The starting design is a 93-residue minibinder that lays two helices against its target, a CYTH domain-containing protein from Micromonosporaceae. All structures and binding effects described here come from computation, not experiment.

Target sequence: MPVEIERKYLVRDEGWRAEAASSSSLRQGYLSTEPERTVRVRLVDGRTGYLTIKGKRVGDTRPEYEYEIPAADAAFLLDHLCLRPLIEKERHTLGRTPGDWTVDVFTGDNEGLVLAEVELPEGVEAPPAPSWAGADVTEDDRYANSYLQEHPYRTW

Starting binder sequence: GTSTYRFKGFKFTFKYKNPDLARLARIAFLIFVALYPSYSDDDDDDDEDDEFDRAERAADEANDIVFFRMKRRGDYDDDGDDIKVELEEDDDS

On the binder's first helix, L24, I27, L30, I31, A34 and L35 cover a largely hydrophobic surface that includes target strand residues V39, L51, I53, Y65, Y67 and I69 and target helix residues F76, L77 and L81. On the binder's second helix, E61 forms a salt bridge with target R37, while I65, R69 and R73 rest against target L31, L83 and L81, respectively. Each variant is compared with the parent sequence, the best design up to that point, and only improvements are carried forward.

L30I+I31M, in the first helix, is predicted to impair binding. Binder L30 packs against target L51 and Y67, whereas I30 only grazes target L51 and I69. At binder position 31, methionine trades target V39 and I53 for target L31. The binder also shifts, and its I27 loses target L51 and I69. Either change could be responsible.

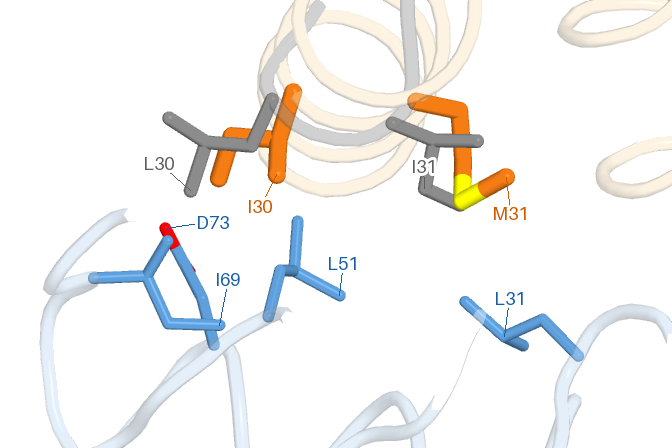
L30I+I31M near target L31, L51, I69 and D73 (blue), with the parent laid onto the new pose, old side chains gray and new ones orange. Dashes in these pictures mark polar contacts in a single prediction; the text counts only contacts that most of the models share.

With I27L, predicted binding is much weaker. Binder I27 sits among target L51, I69 and L77, where strands meet a helix, and the leucine variant cannot be placed reliably on the target. The two side chains are equal in size and similarly hydrophobic, so the position of the branch probably matters.

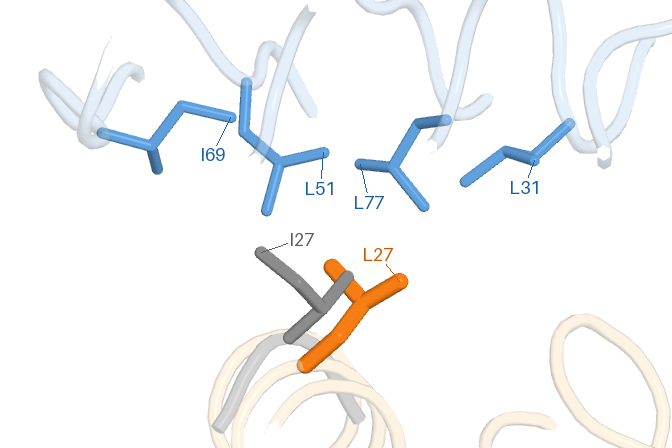
Binder I27L among target L31, L51, I69 and L77.

I31T+A34T is predicted to be very harmful. In the parent, I31 contacts target V39 and I53, and A34 lies against target I53, Y65 and Y67. The variant has no dependable binding mode. Burying hydroxyl groups on this nonpolar surface may be costly, although the two effects cannot be separated.

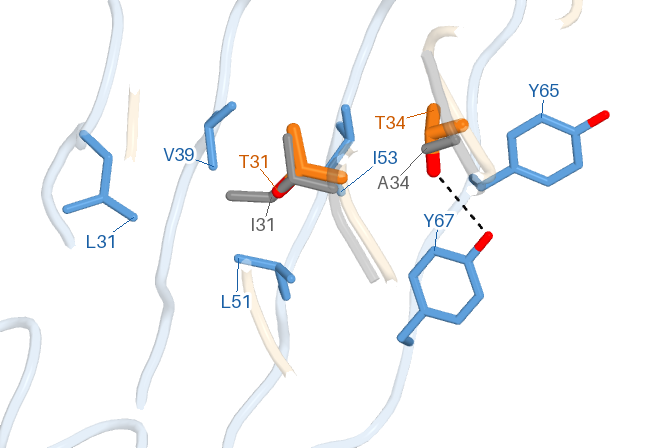
Binder I31T+A34T with target L31, V39, L51, I53, Y65 and Y67.

The R23H+L30I variant is predicted to bind far more weakly, and its placement is uncertain. Binder R23, in the first helix, touches target F76 and forms a salt bridge with target D73, which a shorter, mostly neutral histidine is unlikely to preserve. L30I may again disturb packing on target L51 and Y67.

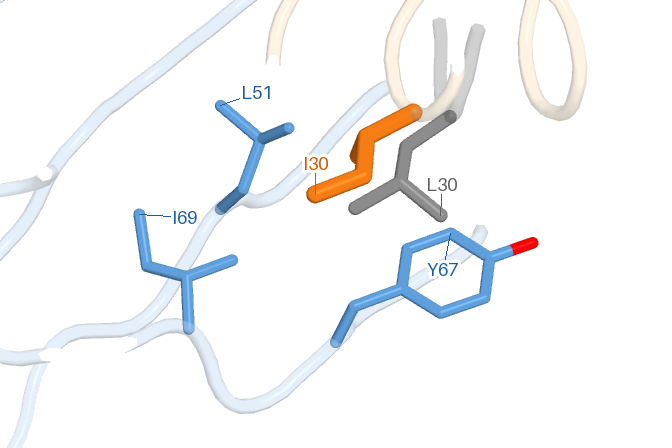
The binder's L30I change beside target L51, Y67 and I69.

L24K is predicted to impair binding severely. Binder L24 lies against F76 and L81 on the target helix, and no convincing complex emerges with lysine in its place. The likely cause is a charge introduced between hydrophobic side chains.

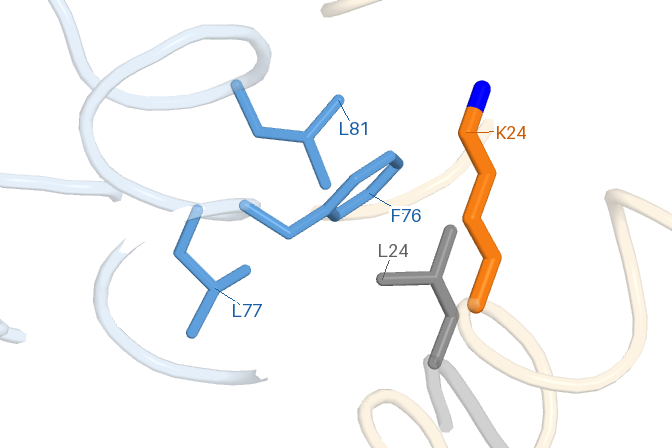
Binder L24K facing target F76, L77 and L81.

Predicted binding is weaker with I27M. Methionine keeps the contacts with target I69 and L77 but loses target L51, and binder S38 loses its packing and backbone hydrogen bond with target K56. Together with I27L, this suggests that the site suits the compact shape of isoleucine.

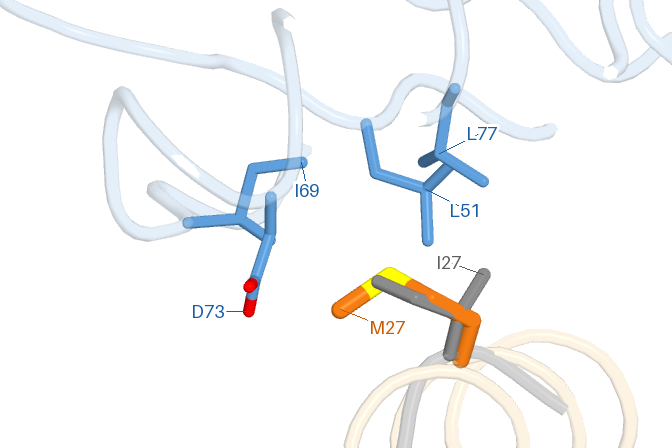
Binder I27M with target L51, I69, D73 and L77.

A34P+F52L is predicted to be harmful. Proline retains alanine's contacts with target I53 and Y65 but not Y67, while binder L35 and S38 part from target I53 and K56, respectively. Binder position 52, in the second helix, makes no lasting target contact with either side chain. Distortion of the first helix by proline is plausible, but an effect of F52L cannot be excluded.

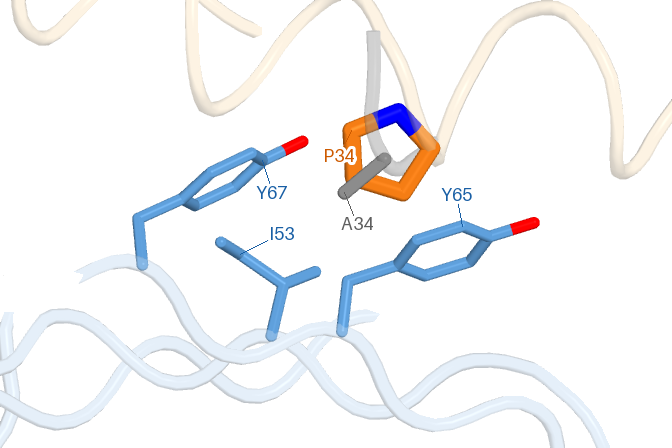
The binder's A34P change against target I53, Y65 and Y67.

P37Q is predicted to improve binding and enters the parent sequence. Binder P37, in the first helix, only brushes target Y65, whereas glutamine packs against it. Neighboring binder S38 exchanges target K56 for target P63. The gain may reflect closer packing on the tyrosine, relief from a proline that interrupts helical hydrogen bonding, or both.

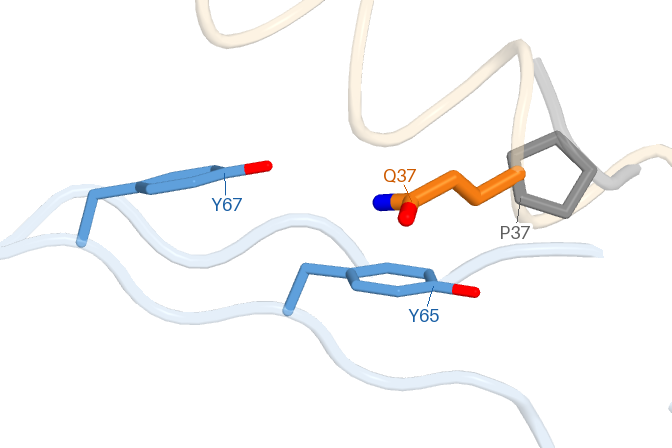
Binder P37Q beside target Y65 and Y67.

With A34E+R73N, predicted binding is far weaker, and no reliable pose is found. Glutamate brings a charge to the spot where alanine meets target I53, Y65 and Y67. Asparagine removes a positive charge near target R84, but replaces an arginine that contacts target H80 and L81 and hydrogen-bonds to the H80 backbone. Either change could account for the loss.

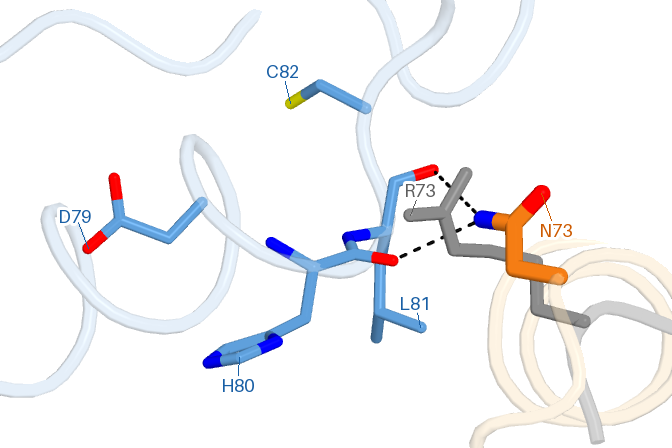
The binder's R73N change near target D79, H80, L81 and C82.

A34W is predicted to impair binding greatly, leaving no well-defined complex. Alanine's methyl group already reaches target I53, Y65 and Y67, so there is probably no room for an indole ring, despite the aromatic surroundings.

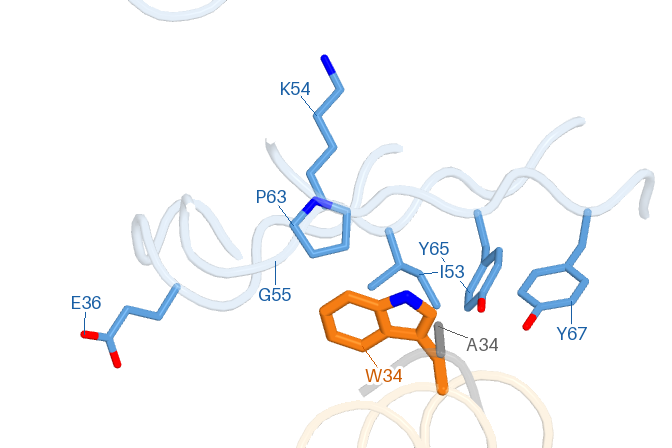
Binder A34W with target E36, I53, K54, G55, P63, Y65 and Y67.

The Q37A+R69A variant is predicted to bind more tightly and becomes the parent sequence. Binder A37 still packs against target Y65. In the second helix, A69 keeps target L81 but gives up arginine's contact with target L83 and its hydrogen bonds to the target backbone at L31 and L81. Binder R72 takes over the L31 bond and L83 contact, and binder R73 gains a hydrogen bond to the backbone of target D79. These gains may offset the losses, which include binder R23's contacts with target A72 and D73, but neither change can be credited alone.

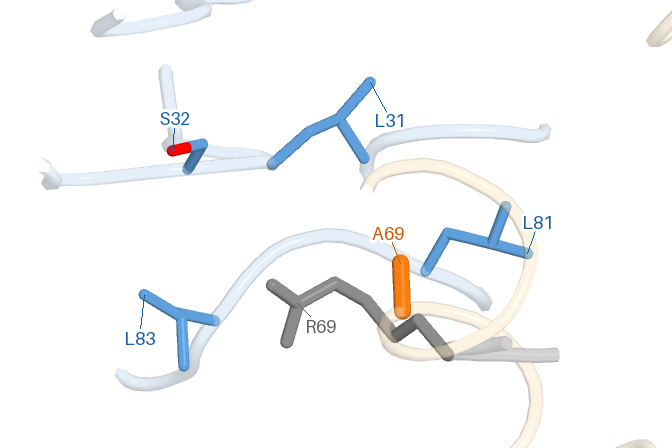
The binder's R69A change near target L31, S32, L81 and L83.

D41V is predicted to be harmless but brings no clear gain and is not kept. At the end of the first helix, a hydrogen bond to target Y65 gives way to packing against target V58, while binder Y76 loses target L81. These effects appear roughly to cancel.

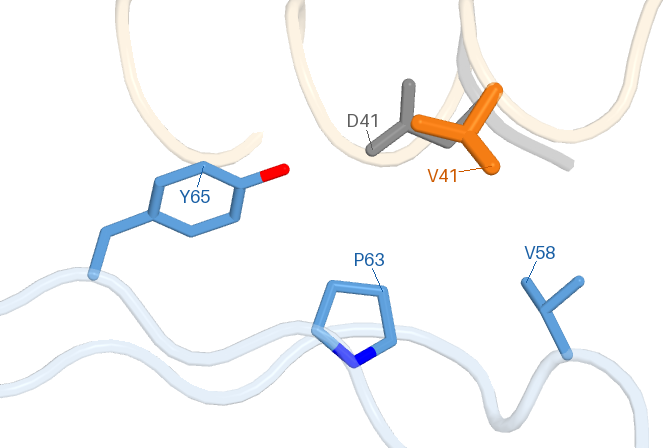
Binder D41V with target V58, P63 and Y65.

L24I+L30Y is predicted to impair binding. Binder I24 retains leucine's contacts with target F76 and L81, and binder Y30 keeps target L51 and Y67 while adding target I69. The contacts do not explain the decline.

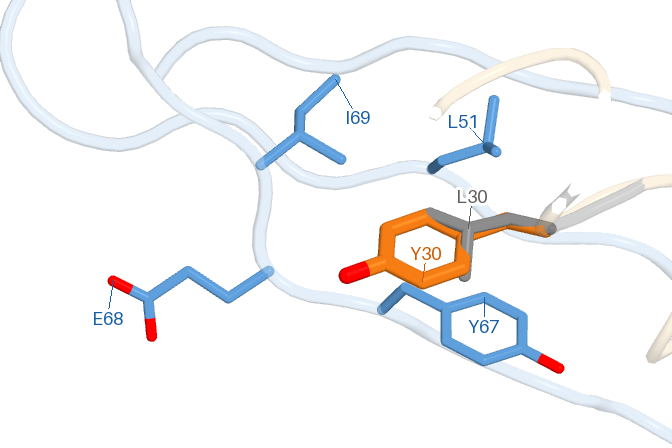
The binder's L30Y change beside target L51, Y67, E68 and I69.

A37L leaves predicted binding about the same, so the parent keeps alanine. Both side chains rest against target Y65, suggesting that extra hydrophobic bulk adds little here.

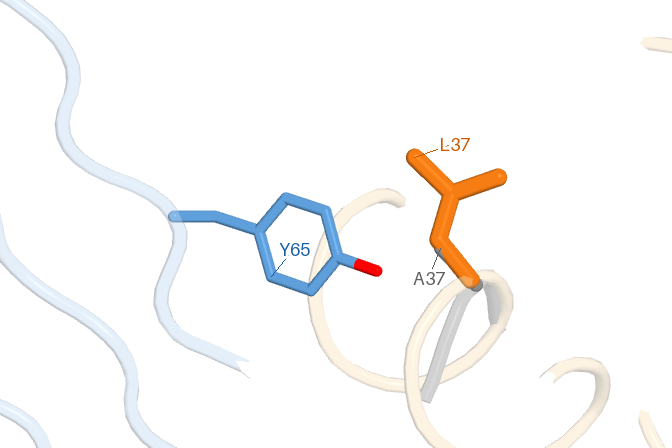
Binder A37L next to target Y65.

A34E on its own is predicted to be very harmful. Glutamate keeps the contacts with target I53, Y65 and Y67 and adds a hydrogen bond to Y67. Binder S38 also bonds to the backbone of target K56, but binder A37 loses target Y65. The cost of crowding a carboxylate into this hydrophobic site, away from water, probably outweighs the new bonds.

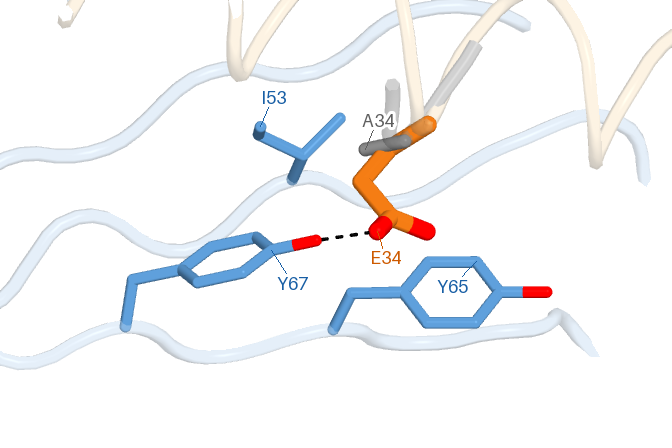
Binder A34E among target I53, Y65 and Y67.

With S38L, predicted binding is essentially unchanged, and the parent stands. Serine, in the first helix, only skims target G55, K56 and Y65, whereas leucine packs against target G55, P63 and Y65. Losses on the second helix may offset this, as binder E61 and I65 no longer pack against target R37 and V39, respectively.

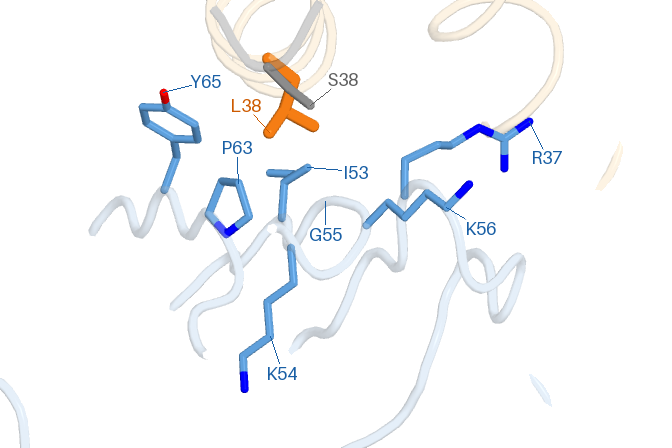
Binder S38L with target R37, I53, K54, G55, K56, P63 and Y65.

The best design overall carries P37A+R69A relative to the start, with position 37 reached by way of glutamine. It is predicted to bind much more tightly than the starting design, and its interface is modelled with confidence.

Final binder sequence: GTSTYRFKGFKFTFKYKNPDLARLARIAFLIFVALYASYSDDDDDDDEDDEFDRAERAADEANDIVFFAMKRRGDYDDDGDDIKVELEEDDDS

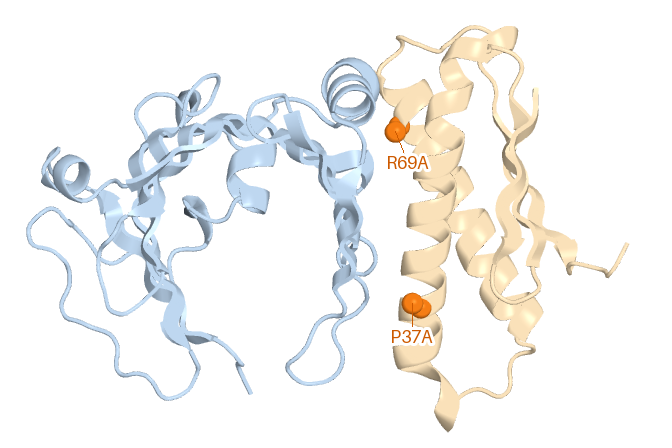
The final complex, with the target pale blue, the binder pale orange and the P37A and R69A side chains as orange spheres.

The predictions favor a first helix whose hydrophobic face fits the target closely: L24 against target F76 and L81, I27 among target L51, I69 and L77, and a small alanine at position 34 against target I53, Y65 and Y67. Binder L30 and I31 also appear worth keeping, although they are changed only in pairs. Binder position 37 accepts alanine, glutamine or leucine against target Y65, with proline less favored, while added hydrophobic contact at binder positions 38 and 41 brings no predicted benefit.

On the second helix, the favored design pairs E61 with target R37 and packs I65 against target L31, S32 and V39. Binder A69 and M70 meet target L81, as does Y76 from the following loop, while binder R72 and R73 hydrogen-bond to the target backbone. The predictions argue most strongly against lysine at binder position 24, a bulky or acidic side chain at position 34, and even a conservative replacement of I27.